The target was a DUF4416 family protein from Flavobacterium, possibly just one domain of it. Its site was a helical surface where exposed hydrophobic side chains lay among many charged ones, and the binder was a nanobody of 122 residues. Nobody measured binding here: all the structures and effects below came from a model that predicts structure.

Target sequence: MSEECKIWFPHEIFYIESLLSITRTILSEKNVVVTVLDQIQEGDYENGKILIDAVQNICTQAALISKFFWPVSRTKIHKGRGKRLREAYGIHEQNCLKDKQVRNFIEHFDEKLDLYLSEFTAGTIIPIYVGPRIDMEAKQIFRGYFLNEAVFTILHLEYKIIPIIDEIERIHLLLEQDFISGRFSN

Starting nanobody: QVQLQESGGGLVQAGGSLRLSCAASGTIFSLIDMGWYRQAPGKERELVASISSFGGTDYADSVKGRFTISRDNAKNTVYLQMNSLKPEDTAVYYCAVLRYDVDTDRPRPAYWGQGTQVTVSS

Structure prediction before any mutation:
């Protein structure tokens, strides 16, 4: 039995504002990413940590917005909200934000770090790596960015950054327009 | 350093067509938004068309249905196809890289090309 997806009309602006806060943050971090990648293209790797911090925050914010569209809780009110927001912004089941790895990025990071470190018995962990992909079995990277692939890696997990940024930019344009009216256009 | 090189301008009669090209270097083209602007003598530079990194497009009302912006990420190039040209389209056309502006929630020009002249004779 399908449930009717409703958000009461006067409440729509609060969801719009909440989502817009997240998309604004990601787009600000995209500016940082592009700036540092342009420097790297000229051979300047000085700001590699700034790049890593920016892409990590993009993933953090992507996890936050993903939960608005696909709530963790199975309760009707939360599922109904998720469904309504997906309808409002044209978000389908194959959307990159649905990826479990993205949704769970911020979940239990402290415990994931404990487990990651417990697996090392010898060798060196590289704290920050920016460059072409390297053999992970020979070297261990805590946080890294693989240039040609646009892949962020943290704790052996990999995140494709471009699909995330592109989807957020699409959603942001719709949110900015809905903010003007205070209503979902769809 | 971000560099933009426009080409494809020239003299064309009213009702004719031109295609402008803008090659970008010094940036990760697949991540940037691009725009075409124009400036007629004595007027302010105005947005003609924009295209986002994801392919979304926007057009000035004066050119809707006549102009088409597109991008080829493999060639790091953005295009402006201009059909049904009018004398009022006469201007210097500029390519721009657009960056998100936190204060306005909208893309704004961050880098400019040198410009290419388009002249439409009646």
């Amino acid at each position: 039995m399908s449930e009717e997806c409703k958000i009461w009309f006067p409440h729509e602006i609060f969801y719009i504002e909440s989502l817009l806060s997240i998309t604004r943050t990601i787009l600000s971090e995209k500016n940082v990413v592009v700036t540092v990648l342009d420097q790297i293209q000229e051979g300047d790797y000085e700001n590699g940590k700034i790049l890593i911090d920016a892409v990590q925050n993009i993933c953090t914010q992507a996890a936050l917005i993903s939960k608005f569209f696909w709530p963790v809780s199975r309760t009707k009110i939360h599922k109904g909200r998720g469904k309504r927001l997906r309808e409002a912004y044209g978000i389908h089941e194959q959307n990159c934000l649905k990826d479990k790895q993205v949704r769970n990025f911020i979940e239990h990071f402290d415990e994931k770090l404990d487990l990651y470190l417990s697996e090392f018995t010898a060798g060196t962990i590289i704290p920050i790596y920016v460059g072409p992909r390297i053999d992970m079995e020979a070297k261990q990277i805590f946080r890294g960015y693989f240039l040609n692939e646009a892949v962020f890696t943290i704790l052996h997990l990999e995140y494709k950054i471009i699909p995330i940024i592109d989807e957020i930019e699409r959603i942001h344009l719709l949110l900015e327009q809905d903010f003007i009216s205070g209503r979902f256009s769809n | 350093q971000v560099q933009l090189q426009e080409s494809g301008g020239g003299l064309v009669q009213a009702g004719g067509s031109l295609r402008l090209s803008c090659a970008a270097s010094g940036t990760i083209f697949s991540l940037i938004d691009m725009g075409w602007y124009r400036q007629a003598p004595g007027k302010e530079r105005e947005l003609v068309a924009s295209i986002s990194s994801f392919g979304g497009t926007d057009y000035a009302d004066s050119v809707k249905g006549r102009f088409t912006i597109s991008r080829d990420n493999a060639k790091n190039t953005v295009y402006l196809q201009m059909n049904s040209l009018k004398p009022e389209d006469t201007a210097v056309y500029y390519c721009a890289v657009l960056r998100y502006d936190v204060d306005t929630d909208r893309p704004r020009p961050a880098y400019w090309g040198q410009g290419t002249q388009v002249t439409v004779s009646s």

Numbering runs sequentially along each chain and follows no antibody scheme. At the start, CDR1 lay against target K30, V34, L37, D38, Q41 and I162. In CDR2, F54 covered target D166, E169, R170 and L173, while CDR3 reached from target D38 across to R24, L27, H172 and E176. Each design was made from the running best and compared with it.

The first design was D105S in CDR3, and its modelled interface was plausibly less stable. Binder D105 had formed a salt bridge with target R24 and a backbone hydrogen bond to H172. Serine kept the backbone bond and hydrogen-bonded to R24 and E176, but the salt bridge went, as did the one between binder R106 and target E176. Those losses may have mattered in this particular background, though that is only an inference. The starting nanobody remained the running best.

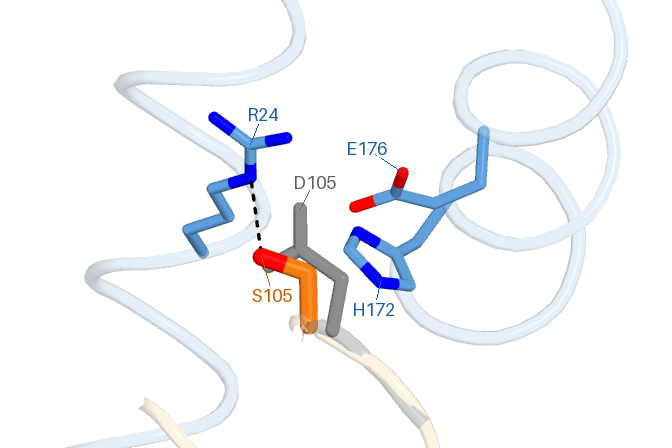
D105S near target R24, H172 and E176, with the old side chain in gray, the new one in orange and target residues in blue. Throughout, dashed lines are the polar contacts of just the one model drawn; a bond that most other predictions lack is treated as absent in the text.

With Y100F, also in CDR3, binding was predicted to be better. Both rings packed against target R24, L27 and H172, with a backbone hydrogen bond to N31, and binder V102 now leaned on R24 as well. The tyrosine hydroxyl had no evident partner, so removing it may have spared the cost of stripping water from a polar group while preserving the aromatic surface. Y100F was carried forward.

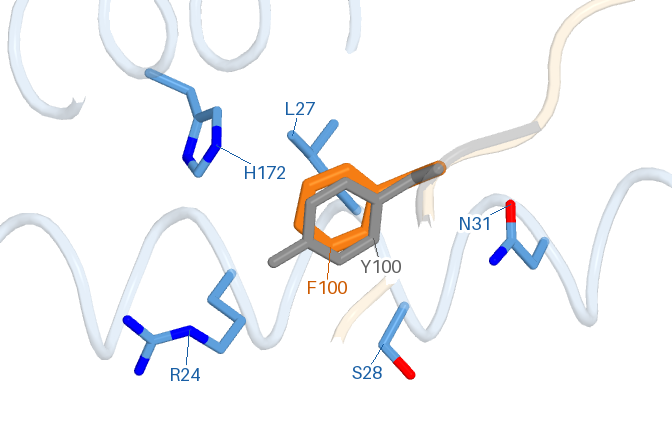
Y100F among target R24, L27, S28, N31 and H172.

The takeaway for T27K in CDR1 was that predicted binding deteriorated. Binder T27 had hydrogen-bonded to target D38, whereas lysine made only a backbone hydrogen bond to Q41. Binder I28 gained packing on D38, but L31 lost its contact with target V34, and binder R99 lost its salt bridge to D38. A lysine near an aspartate looks attractive on paper, yet no ion pair formed, and a short hydroxyl side chain apparently suited the spot better. Threonine stayed.

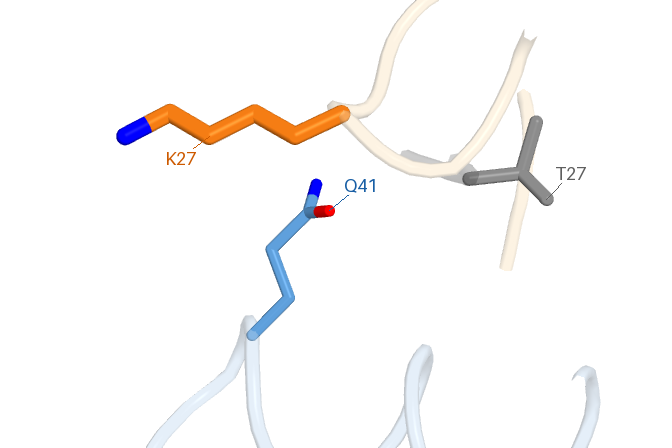
T27K beside target Q41, with the old binder laid onto the new pose.

The P107F variant, in CDR3, was expected to bind far more tightly than the running best. The proline had made no consistent contact with the target, while phenylalanine packed against L27, E169 and L173. Binder S53 gave up its hydrogen bond to E169, seemingly a small price. The likely explanation was that the ring covered exposed leucine surface that proline could not reach, extending the hydrophobic contact that binder F100 and F54 already made with those leucines. P107F joined Y100F in the running best.

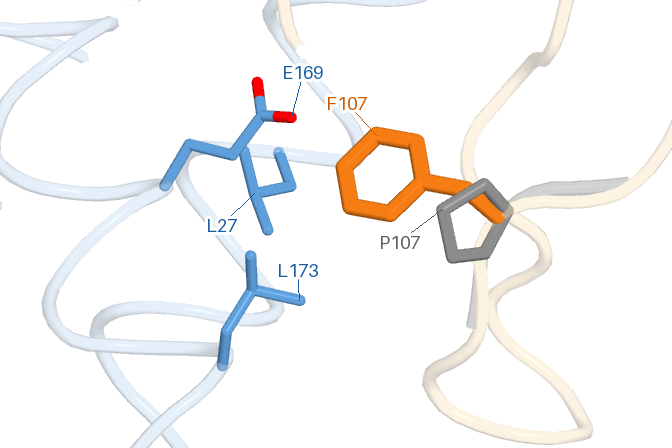
P107F with target L27, E169 and L173.

I28V in CDR1 left the computed complex essentially unchanged. Like isoleucine, valine packed on target L37 and made a backbone hydrogen bond to D38. Both side chains are branched and hydrophobic, and the extra carbon of isoleucine appeared to add little. With nothing gained, the running best kept I28.

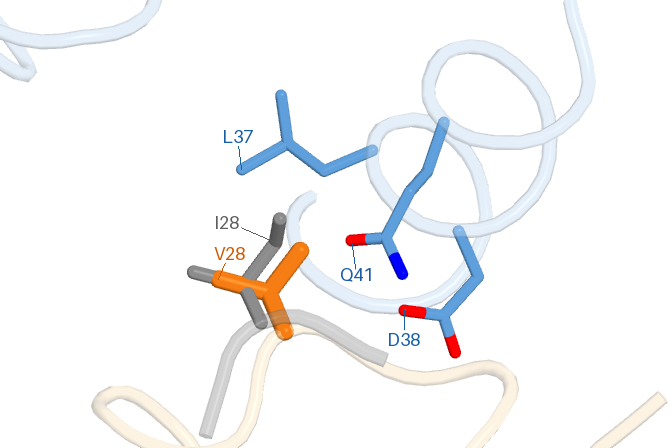
I28V next to target L37, D38 and Q41.

After R99N+F100E in CDR3, the interface was predicted to be far less stable. Binder R99 had packed on target V34, hydrogen-bonded to T35 and formed a salt bridge with D38, while F100 had rested on R24, L27 and H172. The variant could not be placed on the target with any confidence, so there were no new contacts to interpret. Shortening the arginine and putting a carboxylate against a leucine could each have hurt, but their effects could not be separated. Neither mutation was kept.

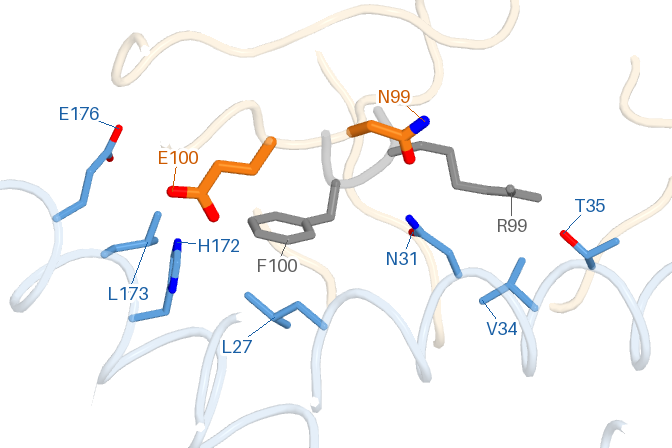
R99N+F100E laid onto the earlier design's pose, near target L27, N31, V34, T35 and H172.

When D105S was made again, now alongside F100 and F107, binding looked likely to be comparable. Serine again traded the salt bridge with target R24 for hydrogen bonds to R24 and E176, and this time the H172 contacts went too. Binder V102 came off R24, and binder R106 again lost its bridge to E176. Since the same salt bridges had disappeared in the first design, the contacts did not explain the different outcomes. The running best retained D105.

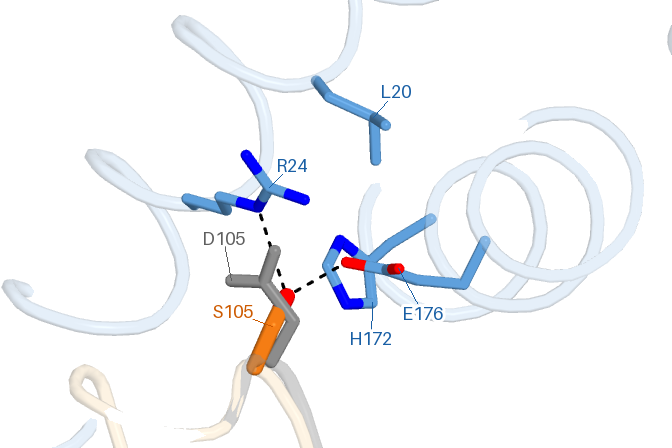
D105S with target L20, R24, H172 and E176.

For S30R+D105S, spanning CDR1 and CDR3, predicted binding improved. Binder S30 had only grazed target I162, whereas arginine packed against it and formed a salt bridge with D166. S105 packed on target R24 and hydrogen-bonded to R24 and E176, in place of the aspartate's salt bridge and H172 contacts. Elsewhere, binder L31 left target I162, S53 lost its hydrogen bond to D166, and V102 left R24.

D105S alone had just been neutral in the same background, which pointed to S30R as the source of the gain. Arginine plausibly fitted because its long stem could lie on the isoleucine while its charged tip reached the aspartate. Both mutations were carried forward.

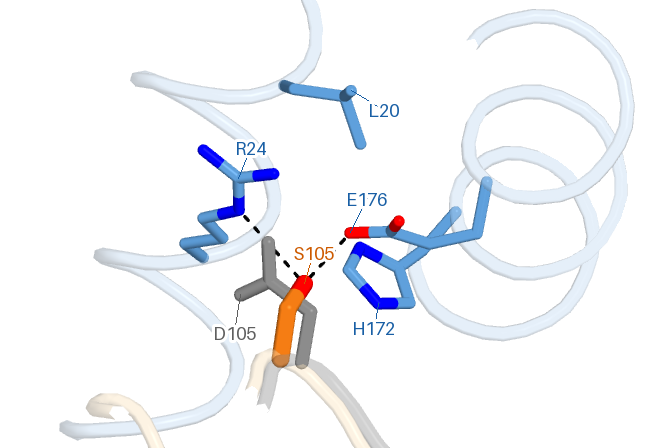
The D105S mutation of this pair, near target L20, R24, H172 and E176.

The F54L+F100Y variant, in CDR2 and CDR3, was expected to bind far less tightly than the running best. Leucine at binder position 54 still touched target D166 and R170 but no longer covered E169 and L173. Tyrosine at 100 made the same contacts as phenylalanine. Binder S105 lost its hydrogen bonds to R24 and E176, while binder L31, S53 and V102 picked up contacts with target I162, D166 and S28, respectively. The earlier Y100F result suggested that restoring the hydroxyl cost something, and the reduced coverage at 54 may have added to it, but F54L was never tried alone. Both phenylalanines stayed.

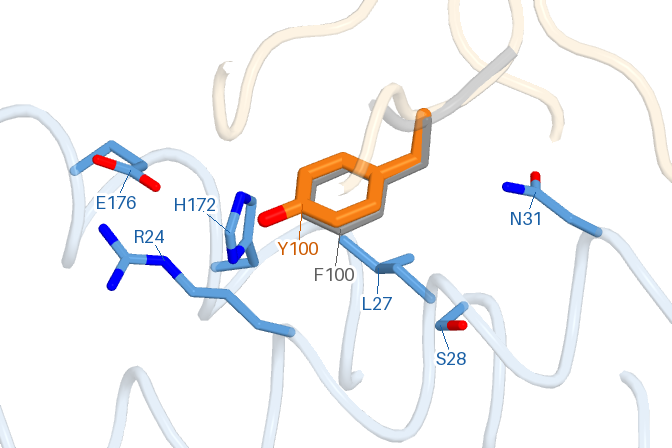
The F100Y mutation of this pair, among target R24, L27, S28, N31, H172 and E176.

S53R in CDR2 strongly destabilized the modelled complex. The serine had hydrogen-bonded to target K30. Arginine formed salt bridges with D166 and E169, but it also brought a positive charge close to K30. Meanwhile, binder R30 lost its hold on I162 and D166, and binder D33 lost its salt bridge to K30. The bulky newcomer seemed to compete for an aspartate that was already engaged, so its ion pairs came at the expense of existing ones. It was not kept.

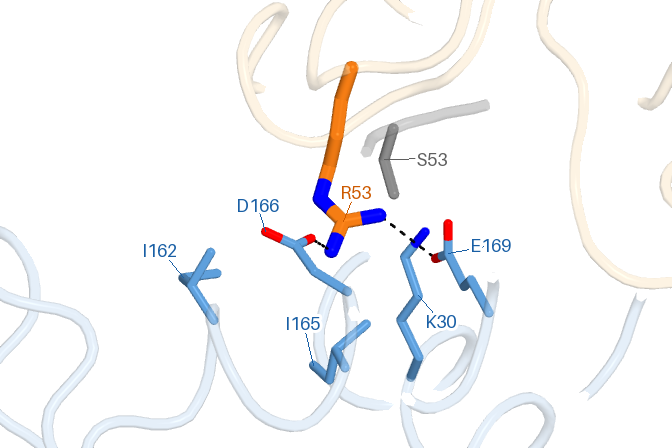
S53R among target K30, I162, I165, D166 and E169.

With S53N, the predicted interface was about as stable as before. Asparagine hydrogen-bonded to target D166 instead of K30, and the neighbouring contacts survived. This suggested that the position accepted a compact, neutral polar side chain with either partner, and that arginine's trouble had been its size or charge. S53 remained in the running best.

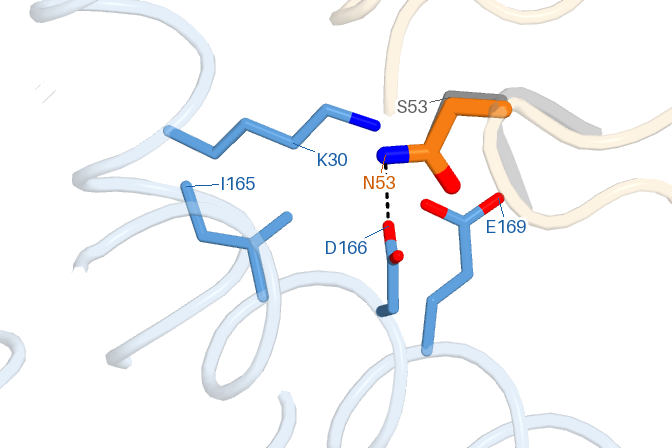
S53N near target K30, I165, D166 and E169.

On reverting CDR3 with S105D, binding was likely to be comparable. Aspartate gave up the serine's hydrogen bonds to target R24 and E176, and restored the R24 salt bridge along with the packing and backbone bond at H172. Binder V102 returned to R24, and binder R106 paired with E176 again. The two arrangements seemed roughly equivalent here, which further supported S30R as the useful half of the earlier pair. Serine stayed.

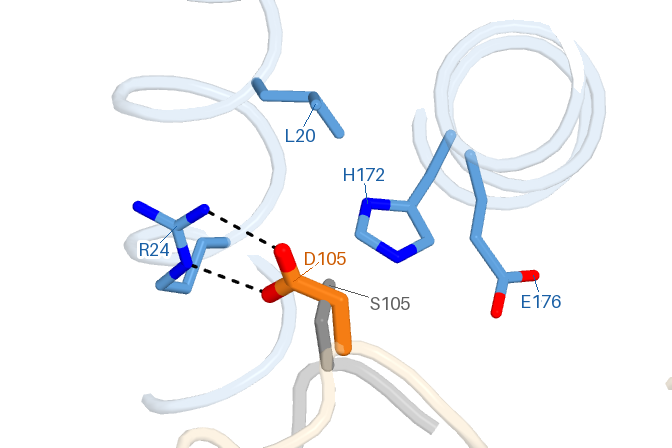
S105D with target L20, R24, H172 and E176.

For S105N, predicted binding held steady. Asparagine dropped the serine's contacts with target R24 but still hydrogen-bonded to E176, packed on H172 and E176, and made the backbone bond to H172. Binder V102 again rested on R24. With polar partners on several sides, this position apparently had more than one workable arrangement. The running best was unchanged.

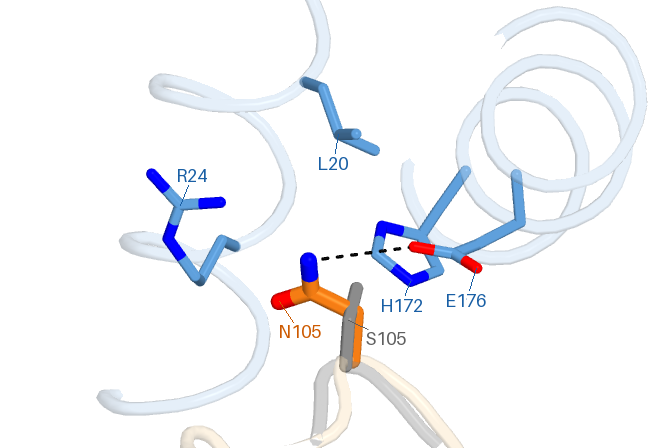
S105N with target L20, R24, H172 and E176.

The S52Y variant, in CDR2, was expected to bind about as well as the running best. Serine had scarcely reached target E169, while tyrosine packed on E169 and L173. That added contact brought no clear benefit, perhaps because binder F54 and F107 already covered both residues. The mutation was not carried forward.

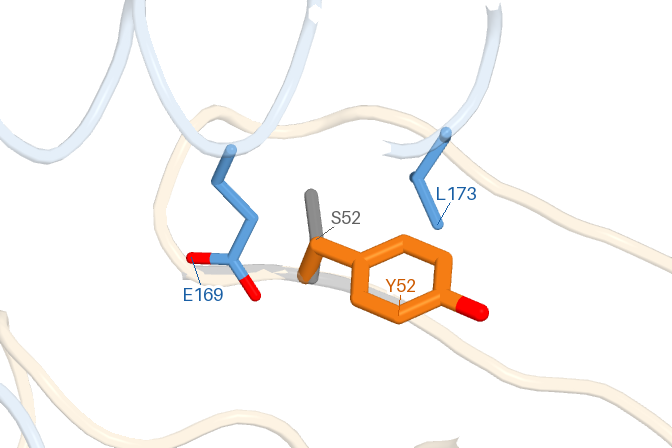
S52Y beside target E169 and L173.

T27I in CDR1 destabilized the computed complex. Isoleucine could not make the threonine's hydrogen bond to target D38 and only brushed D38 and Q41, although binder L31 regained its packing on I162. Lysine had lost the same bond and also fared worse, so the threonine hydroxyl was probably what counted. T27 was retained.

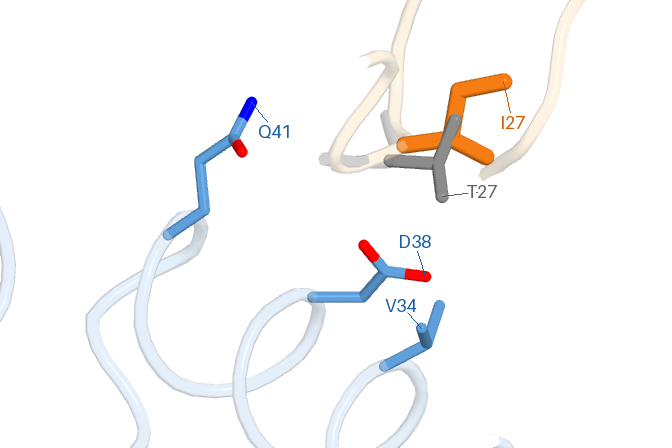
T27I near target V34, D38 and Q41.

The best design overall was therefore S30R+Y100F+D105S+P107F. It was predicted to bind far better than the starting nanobody, and its interface was modelled with confidence.

Final nanobody: QVQLQESGGGLVQAGGSLRLSCAASGTIFRLIDMGWYRQAPGKERELVASISSFGGTDYADSVKGRFTISRDNAKNTVYLQMNSLKPEDTAVYYCAVLRFDVDTSRFRPAYWGQGTQVTVSS

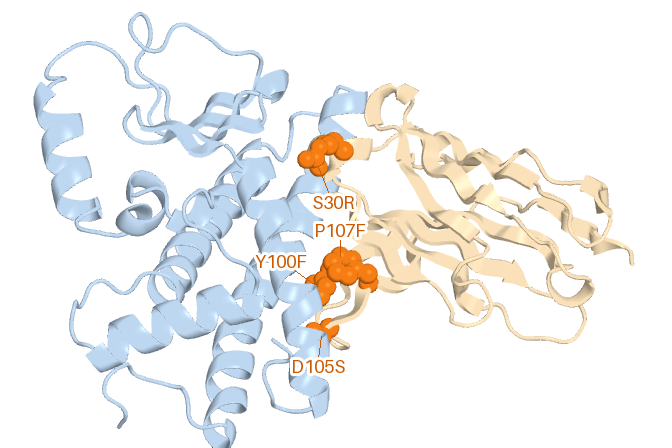
The whole final complex, with the target in pale blue, the binder in pale orange and the side chains that differ from the start as orange spheres.

For this target, the predictions favored aromatic coverage of the patch around L27 and L173. That meant phenylalanine at binder 107, phenylalanine over tyrosine at 100, and probably keeping F54, while a further ring at 52 added nothing clear. Around that core, they favored arginine at binder 30 to reach target I162 and D166, threonine at 27 for D38, and a branched hydrophobic residue at 28 for L37. Binder R99, which ended up hydrogen-bonded to target T35 and the N31 backbone, also seemed worth keeping, although it was never changed alone.

Binder position 53 accepted serine or asparagine, and in the later backgrounds 105 accepted serine, aspartate or asparagine. The predictions argued against removing the hydroxyl at 27, changing R99 and F100 together to shorter polar residues, pairing leucine at 54 with tyrosine at 100, and crowding an arginine into 53 beside target K30.